# Shaping a minibinder for L-fucose mutarotase

Our target is a bacterial L-fucose mutarotase, an enzyme that interconverts the alpha and beta forms of L-fucose. The site is largely helical, with flanking loops, and mixes hydrophobic side chains with charged and polar ones.

Here is the target: MNAHIARHCLMLDLRNDPTVIAQYDAYHEAVWPEVLEALKASGIVDMTIWRRETRLVMLIKTEPDFSFDKLVAGPDVHPRVTEWNALMASFQQPLPNASTKEWQPAKLAFNMQTQLKRP

And here is the starting minibinder, 92 residues long: SRRLSPREVRVFAAFFRAFPPSPEEIREHGRNGGLAELARRLLAKARRKGSDEELVAKFKEQLKKPGAPKPKNEEERREIEEGFREFLRRNR

Modelled complex:
Amino acid sequence: MNAHIARHCLMLDLRNDPTVIAQYDAYHEAVWPEVLEALKASGIVDMTIWRRETRLVMLIKTEPDFSFDKLVAGPDVHPRVTEWNALMASFQQPLPNASTKEWQPAKLAFNMQTQLKRP
Amino acid sequence: SRRLSPREVRVFAAFFRAFPPSPEEIREHGRNGGLAELARRLLAKARRKGSDEELVAKFKEQLKKPGAPKPKNEEERREIEEGFREFLRRNR
């Protein structure tokens, strides 16, 4: 991996409703092309979302000039992306003690490779 | 128009909880259409099984269930319910 690629971990919850969970999974099996194009254009190199019960973990790799503002909204956002984001917001709920439904960055607690020194 | 207002999306999200689309329906219509198209197909299916009055009753009951997004107040609840009635009227 290029040393200039940044990694981020973000967290969020789904509403505790089996229908919400099932639909969230189904939508992510075939993400809309306009959403995929928007993710690429924002400087995201790779993205996975992991779910356990209601907890979501997003792992992304980004170019160095990436800004989270590019993910949320902008005047040139495709109408289908706006629709997707509003739909996803209807599935989501804040993490405990968070005031918003936005994806919350997690602190990097441990990186094995940076602690392993090679001669 | 292809653009939906935030209220319309909330109405469709509530509708999909009351009348859940299958994973296949989600995949097919998400790729080839928007939420309005999926909602119209689900409505046609639901109307084969019940009257519009029965659909409204089920929609309203779903808004009350735990874990569902709750309207902020009674005014918002009425707006969402009226949005669903409008959806039914537009798609006779």

All structures and binding effects here are model predictions, not experimental findings. Each trial mutates the current lead, meaning the best binder so far, and is compared with it.

## The edges and centre of the interface

Trial 1 is Pro20Ser + Arg27Tyr. The binder's loop residue Pro20 grazes target Thr19 and Gln23, while Arg27, in helix 2, forms a salt bridge with target Glu29 and rests against Ala30. With this pair, the binder is predicted to hold the target far more loosely. No reliable bound arrangement emerges. Losing the charge pair or the proline's rigidity could be responsible.

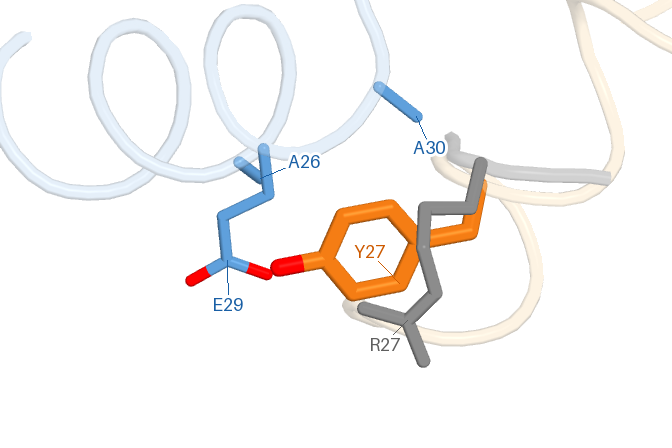
Arg27Tyr is overlaid on the earlier design's pose, with the old side chain gray, the new one orange, and target Ala26, Glu29 and Ala30 blue. Throughout, dashed lines are the polar contacts of just the one model drawn; only those that persist from model to model count as bonds in the text.

Trial 2 is Val9Arg + Ala13Asn + Leu35Asp. In binder helix 1, Val9 sits against target Ala86 and Ala13 brushes Ser90. In helix 3, Leu35 contacts target Trp32, Glu83 and Leu87, with a backbone hydrogen bond to Glu83. Upon these mutations, the complex is expected to form less readily. Its geometry is uncertain. An aspartate beside target Glu83 could be repelled, though the other mutations may contribute.

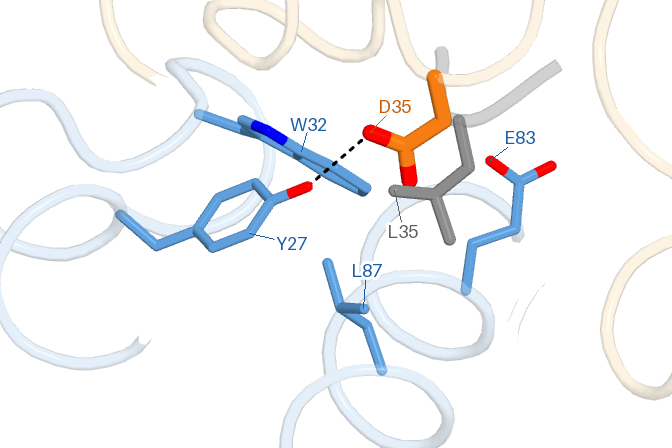
Leu35Asp is shown with target Tyr27, Trp32, Glu83 and Leu87.

Trial 3, Leu35Tyr, changes only that leucine beside target Trp32 and Leu87. Now, when it comes to tyrosine, predicted binding gets much worse. The binder cannot be placed with confidence, perhaps because the rigid ring is too bulky here.

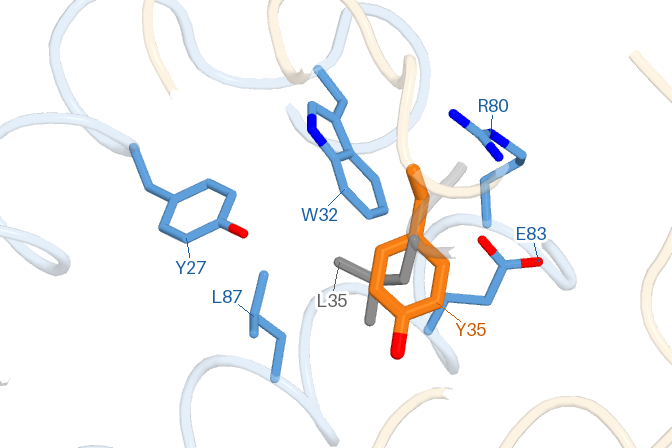
Leu35Tyr is shown with target Tyr27, Trp32, Arg80, Glu83 and Leu87.

Trial 4 is Ala36His + Gly67Tyr. Binder Ala36 lightly touches target Glu83, and the loop residue Gly67 skims target Arg15 and Asp17. The pair weakens predicted binding. There are no dependable contacts to inspect, but both mutations enlarge very small residues, so crowding is plausible.

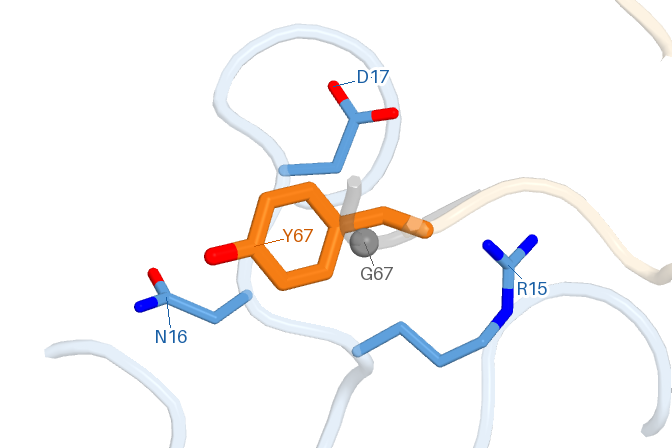
Gly67Tyr is shown with target Arg15, Asn16 and Asp17.

## Binder helix 2

Trial 5, Arg27Met, replaces the arginine that pairs with target Glu29. Under this mutation, computed binding is far worse. No convincing pose remains. Methionine is long and flexible but uncharged, which suggests that the arginine's charged tip matters in this design.

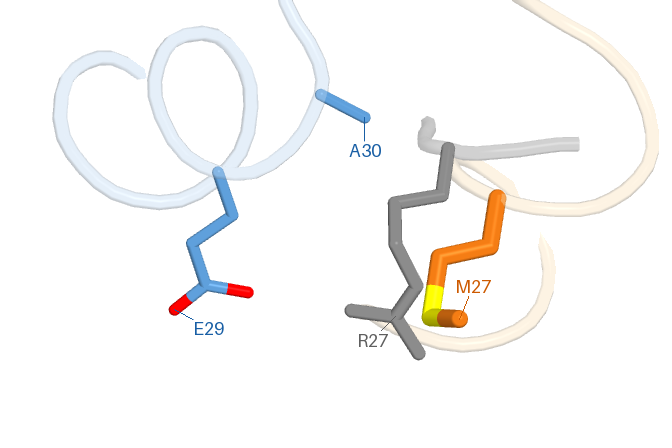
Arg27Met is overlaid on the earlier pose, beside target Glu29 and Ala30.

Trial 6, Arg27Asp + Ala36Ile, changes the same arginine and the alanine near target Glu83. Predicted binding under this pair is severely impaired. Again the placement is unresolved. Aspartate may repel target Glu29, although we cannot separate its effect from the isoleucine's.

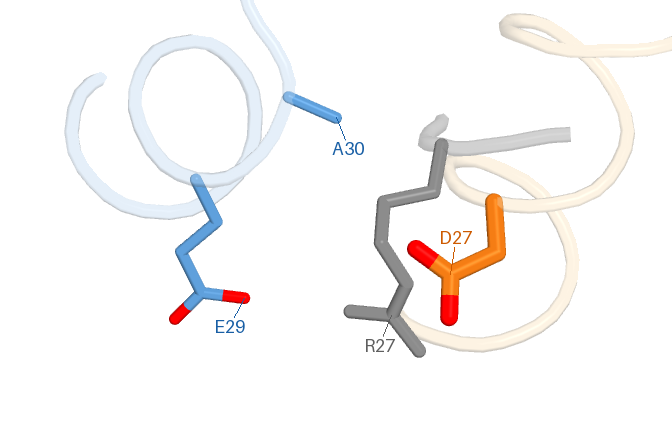
Arg27Asp is overlaid on the earlier pose, beside target Glu29 and Ala30.

Trial 7 is Ile26Thr. Binder Ile26 nestles against target Gln23, Ala26 and Tyr27. As for this variant, it is predicted to bind far more loosely. It finds no trustworthy pose. Threonine keeps the branching but is smaller and more polar, so it probably covers this patch poorly.

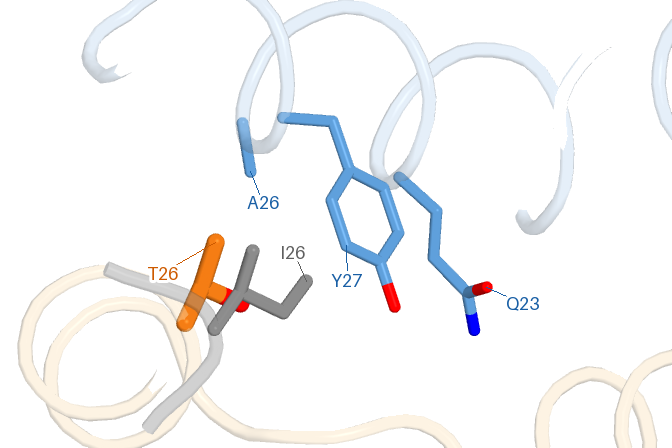
Ile26Thr is overlaid on the earlier pose, beside target Gln23, Ala26 and Tyr27.

## Around target Val20 and Gln23

Trial 8 is Arg17Gln + Ile26Tyr. Binder Arg17, in helix 1, leans on target Val20, and Ile26 covers the patch we just saw. Upon these mutations, the modelled complex forms much less readily. Its contacts cannot be assigned reliably. Tyrosine may be too large, but the glutamine could share the blame.

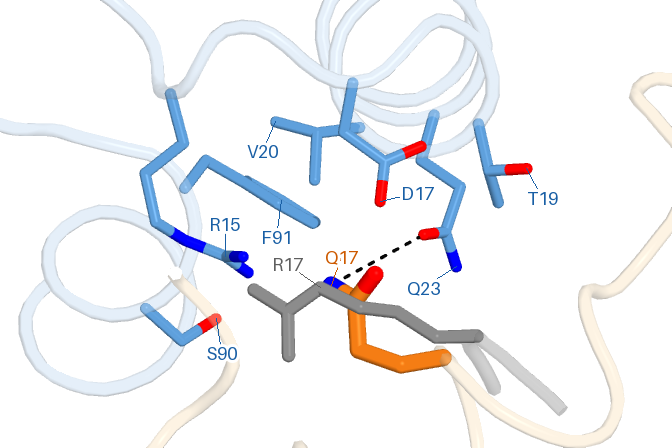
Arg17Gln is shown with target residues including Arg15, Val20, Gln23 and Phe91.

Trial 9, still on the starting design, is Arg17Leu, at that same contact with target Val20. When it comes to leucine, predicted binding gets better. Leu17 only brushes target Arg15, Val20 and Gln23, while binder Pro21 now settles against Gln23. Removing a positive charge near target Arg15 may help, as may the loop's new packing. This becomes the current lead.

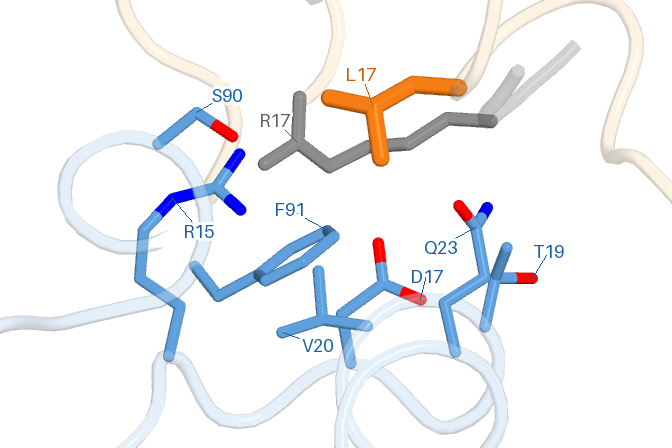
Arg17Leu is shown with target residues including Arg15, Val20, Gln23 and Phe91.

Trial 10 is Ile26Leu + Gly33Leu. Binder Ile26 touches target Gln23, Ala26 and Tyr27, while the loop residue Gly33 has no lasting contact in this lead. The pair weakens computed binding. Leu26 keeps target Ala26 and Tyr27 but loses Gln23, and Leu33 makes a backbone hydrogen bond to target Arg80. Binder Phe16 loses its backbone bond to target Gln23, where Pro21 trades packing for such a bond, and binder Pro69 leaves target Arg15. The binder may be sitting less snugly, and neither mutation is kept.

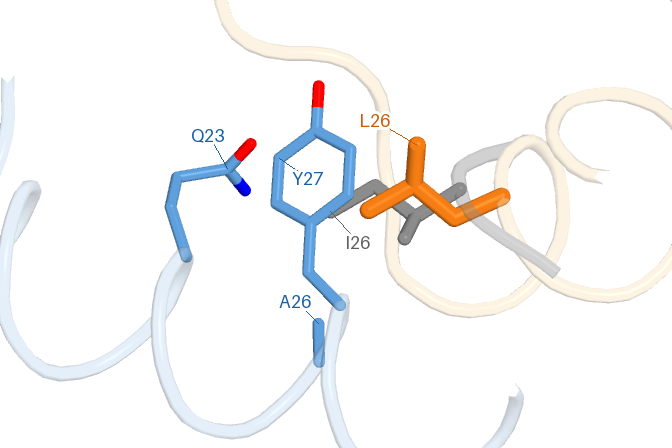
Ile26Leu is shown with target Gln23, Ala26 and Tyr27.

## Target Arg80 and the binder's loops

Trial 11 is Val9Gln + His29Asp + Ala68Ser. On the binder, Val9 rests on target Ala86, His29 in helix 2 has no consistent partner, and the loop residue Ala68 grazes target Arg15. Under these mutations, predicted binding is better.

Asp29 forms a salt bridge and a backbone hydrogen bond with target Arg80, while Gln9 and Ser68 keep the old contacts. Binder Arg3 and Pro21 gain hydrogen bonds to target Thr82 and Gln23, respectively. Binder Leu4 loses its packing with target Glu83, and Phe16 and Ile26 lose contacts with Gln23. The new charge pair is an attractive explanation, but it is never tested alone. We carry all three mutations forward.

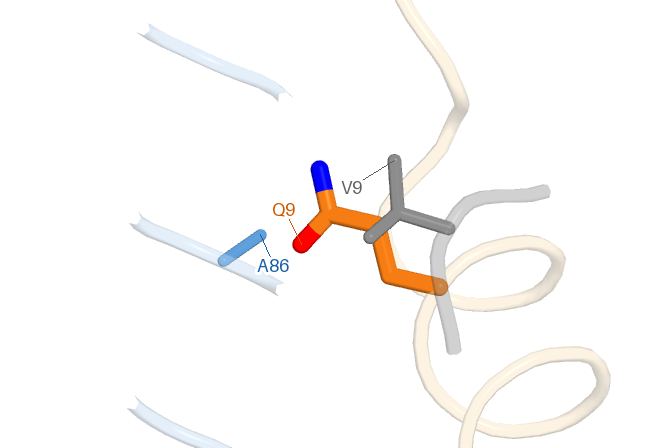
Val9Gln is shown with target Ala86.

Trial 12 is Pro21Leu. This binder loop proline lies against target Gln23 and makes a backbone hydrogen bond to it. Modelled binding under this mutation is greatly impaired. Leu21 merely skims target Gln23 and Tyr27, and renewed contacts from binder Leu4 to target Glu83 and binder Arg27 to target Glu29 do not compensate. Proline probably holds the loop in shape, and it stays.

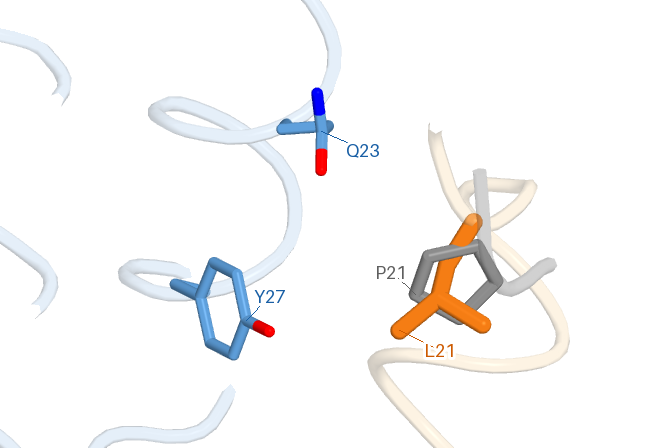
Pro21Leu is shown with target Gln23 and Tyr27.

## The target helix bearing Glu83 and Ser90

Trial 13 is Leu35Met + Lys70Phe. Binder Leu35 still contacts target Trp32, Glu83 and Leu87, while the loop residue Lys70 has no stable partner. With this pair, the binder is predicted to hold the target more tightly. Met35 keeps only the packing and backbone bond with target Glu83, and Phe70 lies against target Ser90. Binder Gln9 replaces Arg3 in bonding to target Thr82, and Leu17 shifts from target Val20 to Phe91. Better coverage around Ser90 and Phe91 may explain the gain, though neither mutation can claim it alone. Both enter the current lead.

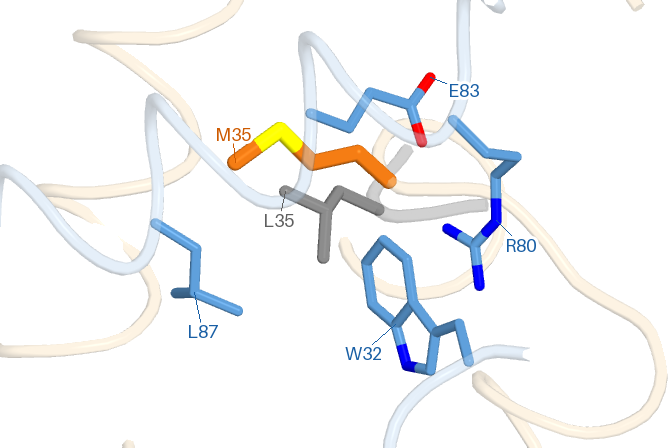
Leu35Met is shown with target Trp32, Arg80, Glu83 and Leu87.

Trial 14, Met35Tyr, replaces the methionine resting on target Glu83. Upon this mutation, the complex is expected to form far less readily. Tyr35 contacts target Glu83 and Leu87 but lacks the backbone bond. Binder Gln9 and Pro21 lose their hydrogen bonds too, although Ile26 and Arg27 regain target Gln23 and Glu29, respectively. As in trial 3, the ring may push the binder out of position. Methionine stays.

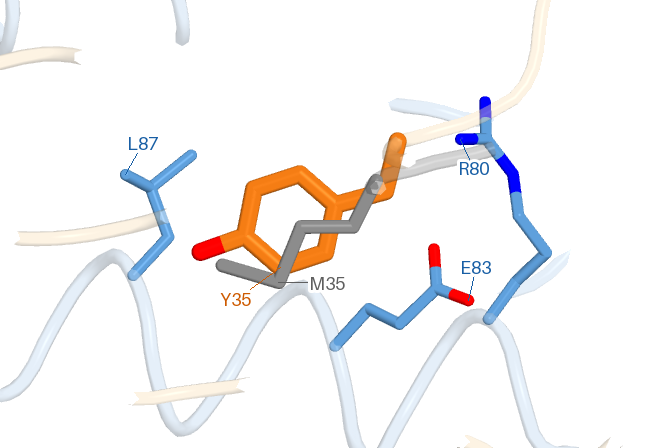
Met35Tyr is shown with target Arg80, Glu83 and Leu87.

## Near target Tyr27 and Arg15

Trial 15 is Ile26Leu alone, where the isoleucine now touches target Ala26 and Tyr27. When it comes to this swap, predicted binding gets worse. Leucine keeps both partners, and binder Leu17 regains target Val20, so the contacts do not explain the loss. Isoleucine's shape may simply fit better, and we keep it.

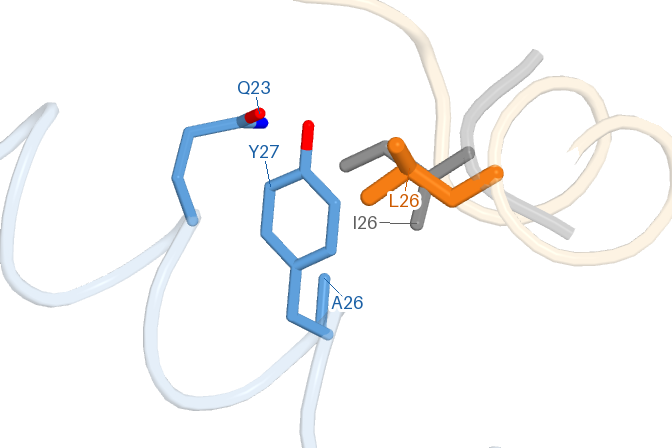
Ile26Leu is shown with target Gln23, Ala26 and Tyr27.

Trial 16 is Gln62Ser, in binder helix 4, where the glutamine just reaches target Arg15. The mutation leaves predicted binding about unchanged. Serine makes no lasting contact, suggesting that the original touch contributes little. The current lead stands.

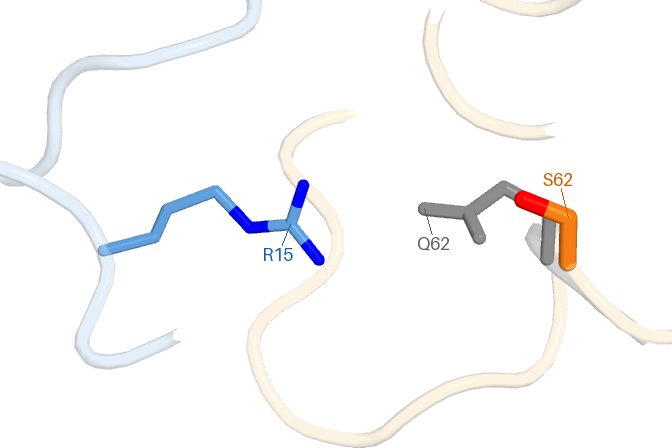
Gln62Ser is shown with target Arg15.

## The whole interface

The best design comes from trial 13 and carries Val9Gln + Arg17Leu + His29Asp + Leu35Met + Ala68Ser + Lys70Phe. It is predicted to bind far better than the start, with a confidently modelled interface.

Here is its sequence: SRRLSPREQRVFAAFFLAFPPSPEEIREDGRNGGMAELARRLLAKARRKGSDEELVAKFKEQLKKPGSPFPKNEEERREIEEGFREFLRRNR

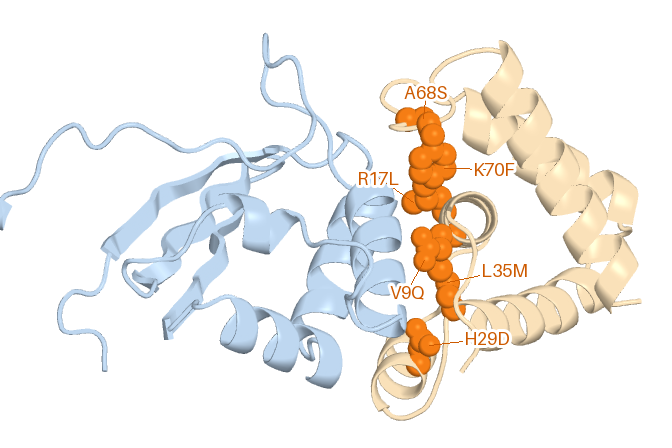
The final complex shows the target in pale blue and the binder in pale orange, with side chains that differ from the start as orange spheres.

So what does this target want? On one side, the predictions favor isoleucine at binder position 26, against target Ala26 and Tyr27, and proline at 21, with its backbone bond to target Gln23. They prefer leucine to arginine at 17, near target Phe91. Single mutations support each choice.

On the other side, they favor a nonaromatic hydrophobic residue, methionine or leucine, at binder position 35, keeping the backbone bond to target Glu83. They also favor designs with an acid at 29 for target Arg80, a hydrogen-bonding glutamine at 9 for Thr82, and an aromatic ring at 70 for Ser90, though these are tested only in combinations.

The predictions argue against tyrosine at binder position 35, leucine at 21, and even modest changes at 26. Replacing binder Arg27 is costly in the starting design, so it is worth keeping, although its salt bridge is absent from the final model.